# Fitting a nanobody to a prolyl isomerase

A loop phenylalanine marks the site on our target, a peptidyl-prolyl cis-trans isomerase from Electrothrix, where CDR1 and CDR3 of the starting nanobody converge. All structures and outcomes here are computational estimates, untested by experiment.

Target sequence: MKIVDGKTVIIDYTLSLKNGDVIETTTDDEPVTYIQGTGEIIDGLEQAVAGLEKGTKKDIILPINQAFGAHDPEALLEIPKTDLPPDSLVPETLIHANGPKGQTINGKVMEVKESTVLVDFNHPLAGQELYCAVHIVDVQ

Starting nanobody: QVQLVESGGGLVQPRGSLRLSCAASGFGFALSDTSWYRQAPGKEREMVSTIVAYTNATNYSDSVKGRFTISRDNAKNTVYLHMNSLKPEDTAVYYCNAQFQNRSPWGQGTQVTVSS

Predicted starting complex, target first:
Amino acid sequence: MKIVDGKTVIIDYTLSLKNGDVIETTTDDEPVTYIQGTGEIIDGLEQAVAGLEKGTKKDIILPINQAFGAHDPEALLEIPKTDLPPDSLVPETLIHANGPKGQTINGKVMEVKESTVLVDFNHPLAGQELYCAVHIVDVQ
Amino acid sequence: QVQLVESGGGLVQPRGSLRLSCAASGFGFALSDTSWYRQAPGKEREMVSTIVAYTNATNYSDSVKGRFTISRDNAKNTVYLHMNSLKPEDTAVYYCNAQFQNRSPWGQGTQVTVSS
């Protein structure tokens, strides 16, 4: 049975950066289950496992545009200091904002200027290639 | 899809301590920003604390700074909220929320009641 949209897929994986830093790995005897074609995993990984069968092991390189994307300069925003807590006016400090659906959107303070703070709202892994060693445990 | 289950709520005395757990299943646990929110009766849901994807950097609302600590255990796919020096105004249903790509699932909530 091949992986196609709508299949339940069970995987073991290790996701890492090019430098070898492990981002996430399945725990002992606890593989991850997802439904193909629903966006539950990184899009590039979902594409790379399409058509694979139970028992396949594959080393996948996810280029930047198929992982979290390039670092987006439009996600760097100037925030007035008056809109931020005083203790957040330090580089590398995290701030949060409410998104239009009530979700938390987090940013990192990059630069404290005279009246504003430059905040980076990119995902922390924007601009990174990802490496995934995957094992297709089952397809149902 | 990441599924979240909160636990660890209960009745506690003032100045007591409690640890909430948000157990996650599914892909992308370490790639998600995970937040605790709370909602007291008659009030809007408010952010309590956040732990950011990958870096594990943390943020806290002013009302809980110095009393609450958020942490992540990747081996257990769990985010914790360690609550110390609890006050009656901390009484609320506590929810965890994870943000991954265009998905933002919520847990069912766990009740924390601090006796007055």

Numbering is sequential along each chain, not by antibody convention. Each trial mutates the baseline, meaning the best binder so far.

## Trial 1

Problem: Binder L31 nestles against target L15, I23, I42 and F68, the F29 backbone hydrogen-bonds to target E24, and Q99 grazes target Q103. What does F29->A/L31->Y/Q99->D do?

Solution: It ranks far worse. No reliable complex emerges. Tyrosine may be too large for the leucine's niche, though its effect is not isolated.

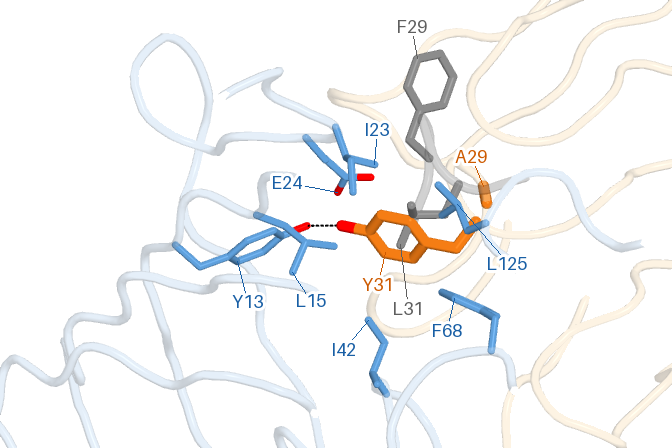
L31->Y and F29->A near target E24 and F68, with old side chains gray, new ones orange and target residues blue. The close-ups each come from a single predicted structure, whose polar contacts are dashed; the text follows the consensus of the predictions, so the two can differ.

## Trial 2

Problem: Binder A30 touches target E24, and T55 rests on target P124. How does A30->R/T55->S fare?

Solution: The predicted effect is strongly negative. R30 hydrogen-bonds to target Y13, but S55 leaves P124, and binder G28 and F29 lose their backbone bonds to E24. The long arginine probably displaces CDR1.

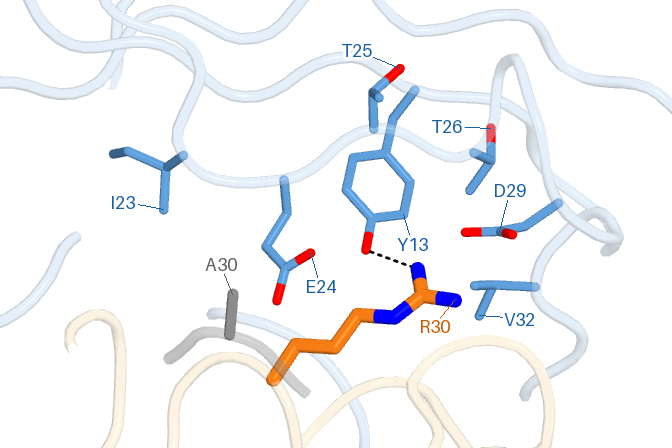
A30->R near target Y13 and E24.

## Trial 3

Problem: Binder A30 meets target E24, L31 fills its hydrophobic niche, and N59 contacts target L94 and H96. What follows from A30->V/L31->T/N59->D?

Solution: Predicted affinity is higher, and this becomes the baseline. V30 adds target I23, T31 keeps target F68 and H123, and D59 retains the asparagine's partners. Binder T50 also engages target N106. Valine may replace some packing that the smaller threonine surrenders.

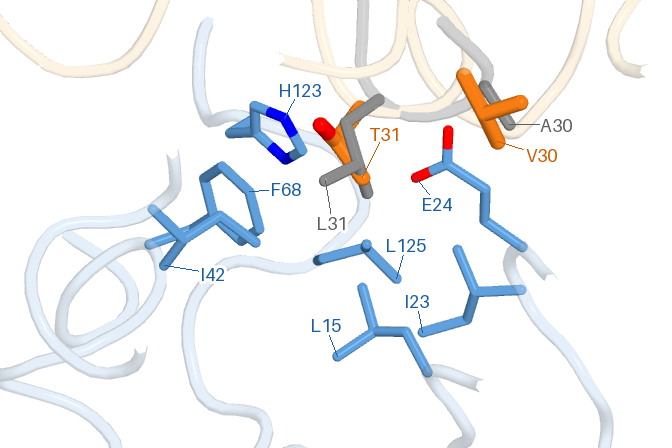
L31->T and A30->V near target I23, E24 and F68.

## Trial 4

Problem: Binder A53 touches target H123, D59 hydrogen-bonds to target H96, and F100 covers target E40, I41 and I42. What about A53->S/D59->L/F100->N?

Solution: By the model, binding is much less likely, with no convincing placement. Leucine cannot reproduce the aspartate's side-chain hydrogen bond, one plausible cause.

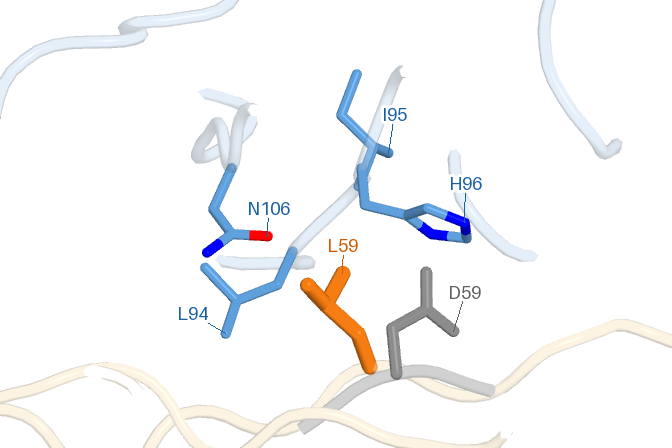
D59->L near target L94 and H96.

## Trial 5

Problem: Binder A57 touches target L94, while Q101 hydrogen-bonds to the target backbone at D43 and A67. Where does A57->R/Q101->K rank?

Solution: Far worse than the baseline. The binding mode is unresolved, but long cationic side chains may fit poorly against hydrophobic target L94, I42 and F68.

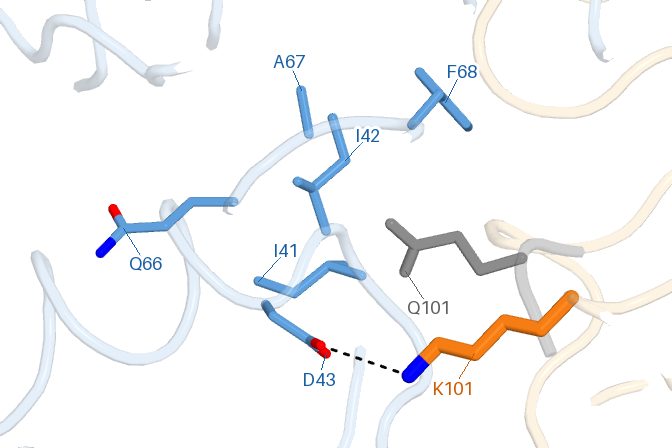
Q101->K near target D43, A67 and F68.

## Trial 6

Problem: Binder G28 skims target Y13 and E24, A53 meets target H123, and Y54 lies across target I23, P124 and L125. What does G28->P/A53->G/Y54->V do?

Solution: It is predicted to be highly deleterious, leaving no dependable complex. Smaller side chains may strip CDR2 of packing, while proline may constrain CDR1.

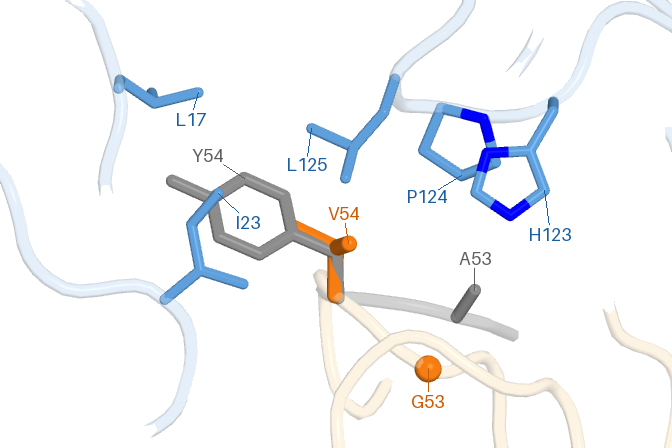
Y54->V and A53->G near target H123, P124 and L125.

## Trial 7

Problem: Binder T31 contacts target F68 and H123, D33 hydrogen-bonds to target N106, and S35 brushes target T104. How does T31->S/D33->G/S35->D compare?

Solution: Predicted affinity is much lower. S31 gains bonds to target E24, but G33 releases N106, D35 only grazes it, and binder Y37 loses a bond to T104. Disrupting this polar network probably outweighs the gain.

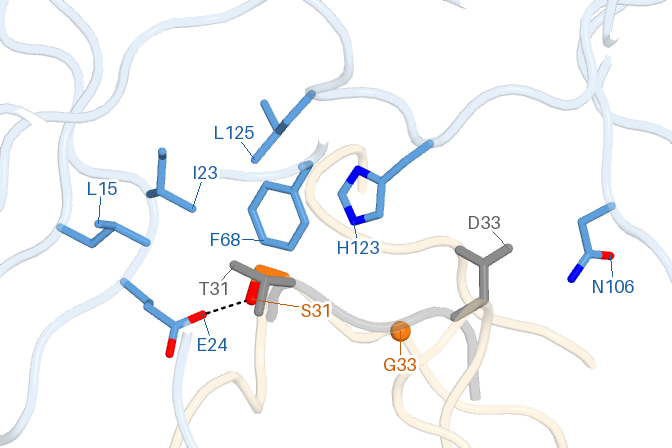
T31->S and D33->G near target E24, F68 and N106.

## Trial 8

Problem: Binder V52 sits among target L94, N106 and P124, and Q99 leans on target Q103. What is the effect of V52->H/Q99->F?

Solution: The prediction is strongly negative, and the binder cannot be placed reliably. Either ring could cause crowding, particularly in the valine's enclosed position.

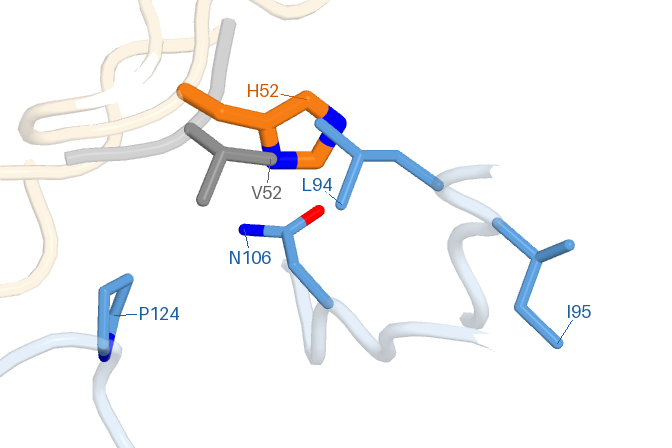
V52->H near target L94, N106 and P124.

## Trial 9

Problem: Binder T34 has no steady partner, A57 touches target L94, and S104 skims target Q103. How does T34->Y/A57->G/S104->N fare?

Solution: It ranks better and becomes the baseline. The new residues scarcely touch the target, so any benefit seems indirect: binder F27 regains target L45, and the Q1 and G28 backbones bond to target E40 and E24, respectively.

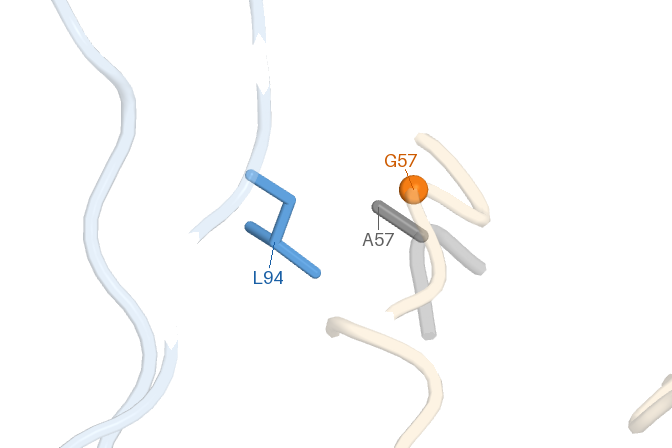
A57->G beside target L94.

## Trial 10

Problem: Binder T31 touches target F68 and bonds through its backbone to target E24 and H123, while S35 grazes target T104. What about T31->Y/S35->D?

Solution: The model finds binding far less likely and offers no trustworthy arrangement. Tyrosine may again overfill position 31, although S35->D also accompanies the loss in trial 7.

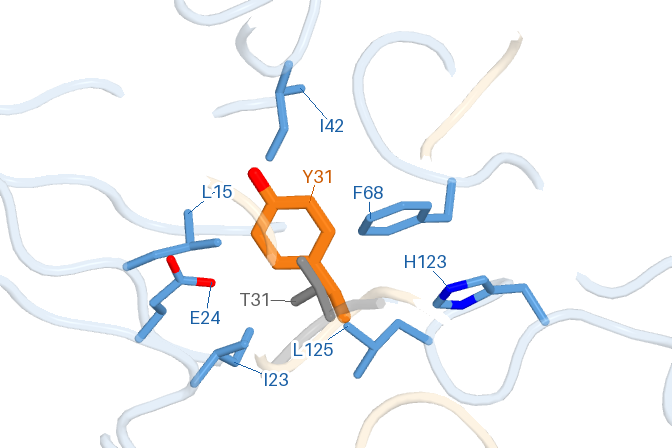
T31->Y near target E24, F68 and H123.

## Trial 11

Problem: Binder T55 rests on target P124, and Q99 barely reaches target Q103. What follows from T55->S/Q99->L?

Solution: The pair is predicted to be beneficial and joins the baseline. L99 packs against Q103, plausibly supplying the gain, since S55 loses its contact. Serine's acceptability here points toward A30->R as the trouble in trial 2.

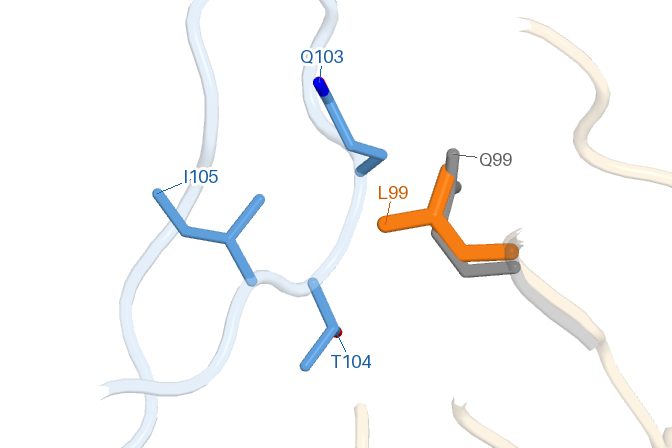
Q99->L near target Q103 and T104.

## Trial 12

Problem: Binder G57 skims target L94, D59 bonds to the backbone and side chain of target H96, and N102 lacks a steady partner. Where does G57->A/D59->N/N102->R rank?

Solution: It ranks worse. N59 trades the H96 bonds for the L94 backbone, while A57 and R102 add no contacts. Aspartate, whose oxygens both accept hydrogen bonds, probably suits H96 better.

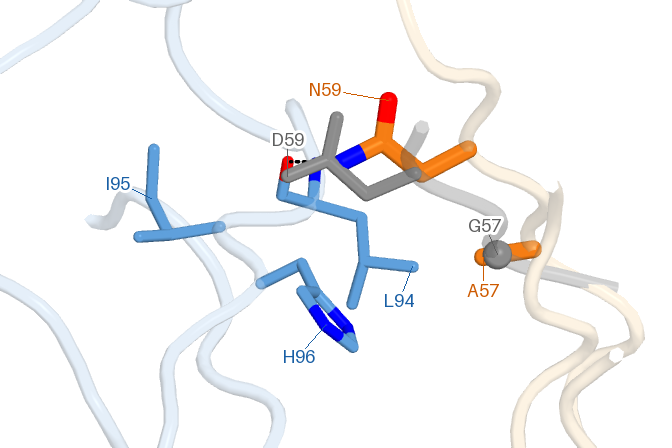
D59->N and G57->A near target L94 and H96.

## Trial 13

Problem: Binder F27 nestles among target Y13, I41, I42 and L45, A53 meets target H123, and D59 holds target H96. What does F27->Q/A53->Y/D59->F do?

Solution: Predicted affinity falls sharply, and no credible complex forms. Each mutation could contribute: glutamine puts polarity in a hydrophobic pocket, tyrosine adds bulk, and phenylalanine removes hydrogen-bond acceptors.

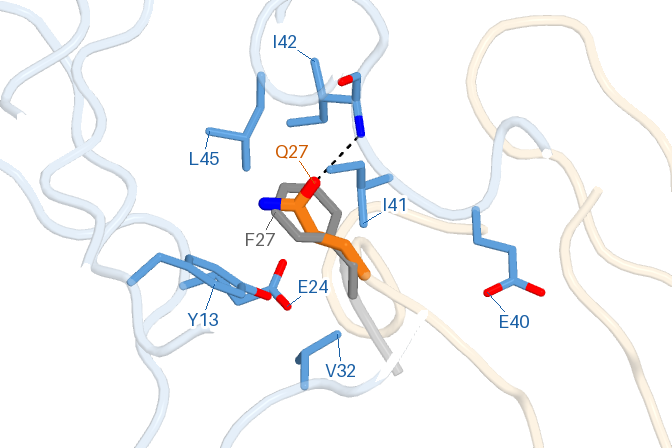
F27->Q near target Y13, I41, I42 and L45.

## Trial 14

Problem: Binder S35 brushes target T104, F100 touches target I41 and F68, and R103 contacts target T38 and E40. How does S35->H/F100->V/R103->S compare?

Solution: It is predicted to be roughly neutral, so the baseline stays. V100 and S103 disengage, but H35 packs against T104 and bonds to its backbone, and binder N102 bonds to target G39. Gains and losses apparently cancel.

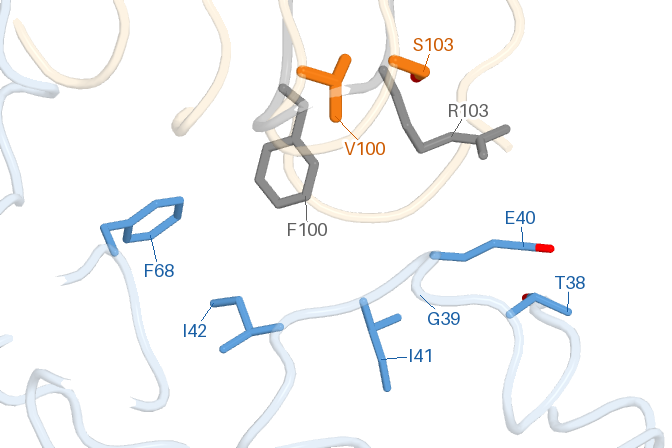
F100->V and R103->S near target T38, E40, I41 and F68.

## Trial 15

Problem: Binder F29 grazes target E24, and V52 contacts target L94, N106 and P124. What is the effect of F29->W/V52->Y?

Solution: The pair ranks far worse, with no well-defined placement. Together with trial 8, this suggests that position 52 lacks room for a ring, though neither trial isolates it.

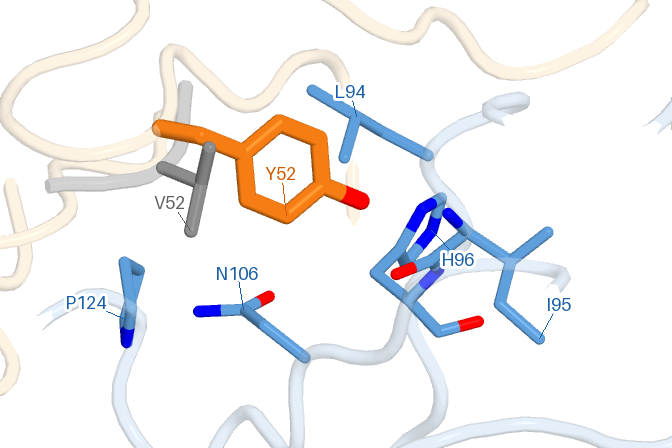
V52->Y near target L94, N106 and P124.

## Trial 16

Problem: Binder V30 touches target I23 and E24, and A53 lies against target H123. How does V30->A/A53->T fare?

Solution: The predicted effect is strongly negative. A30 keeps the valine's partners, but T53 leaves H123 and binder V52 loses target P124. Branched threonine may push CDR2 away.

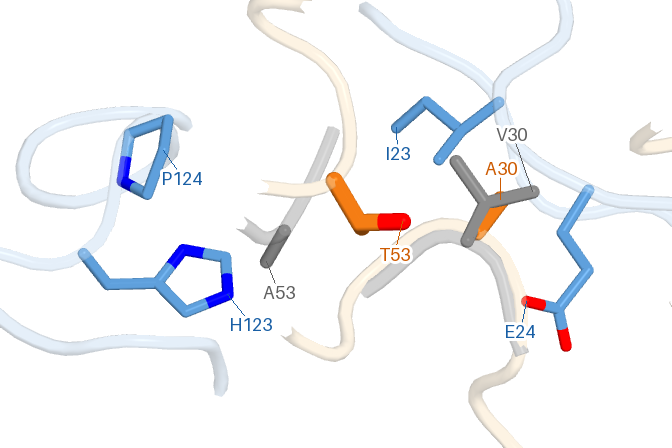
V30->A and A53->T near target I23, E24, H123 and P124.

## What this target wants

The best design comes from trial 11 and carries A30->V/L31->T/T34->Y/T55->S/A57->G/N59->D/Q99->L/S104->N. It ranks far better than the start, with a confidently predicted interface.

Final nanobody: QVQLVESGGGLVQPRGSLRLSCAASGFGFVTSDYSWYRQAPGKEREMVSTIVAYSNGTDYSDSVKGRFTISRDNAKNTVYLHMNSLKPEDTAVYYCNALFQNRNPWGQGTQVTVSS

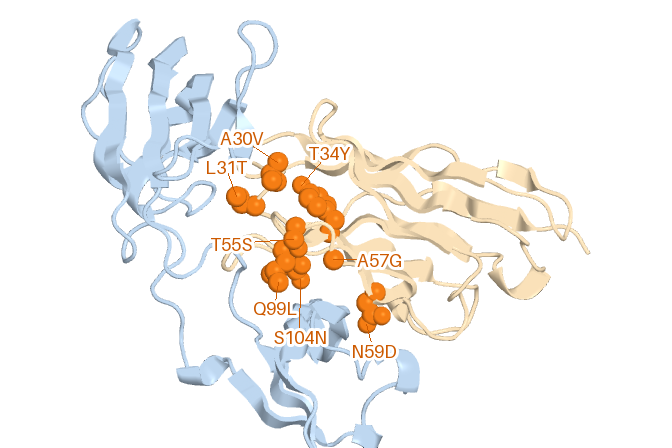
The final complex, with the target pale blue, the binder pale orange and mutated side chains as orange spheres.

Because mutations come in groups, individual preferences remain inferences. In CDR1, the predictions favor aromatic F27 in the pocket around target Y13 and I42, compact V30 and T31 against target I23 and F68, and backbone hydrogen bonds to target E24 and H123. In CDR2, they favor small V52 and A53 beside aromatic Y54, covering target H123 through L125.

The favored polar contacts join binder D33, Y37 and T50 to target T104 and N106, binder D59 to target H96, and binder K65 to target D87. Leucine at 99 appears to suit target Q103, while binder F100 and R103 seem replaceable when other contacts compensate.

The predictions disfavor designs with rings at binder positions 31 or 52, arginine at 30, aspartate at 35, or replacements for F27, D33, A53 or D59.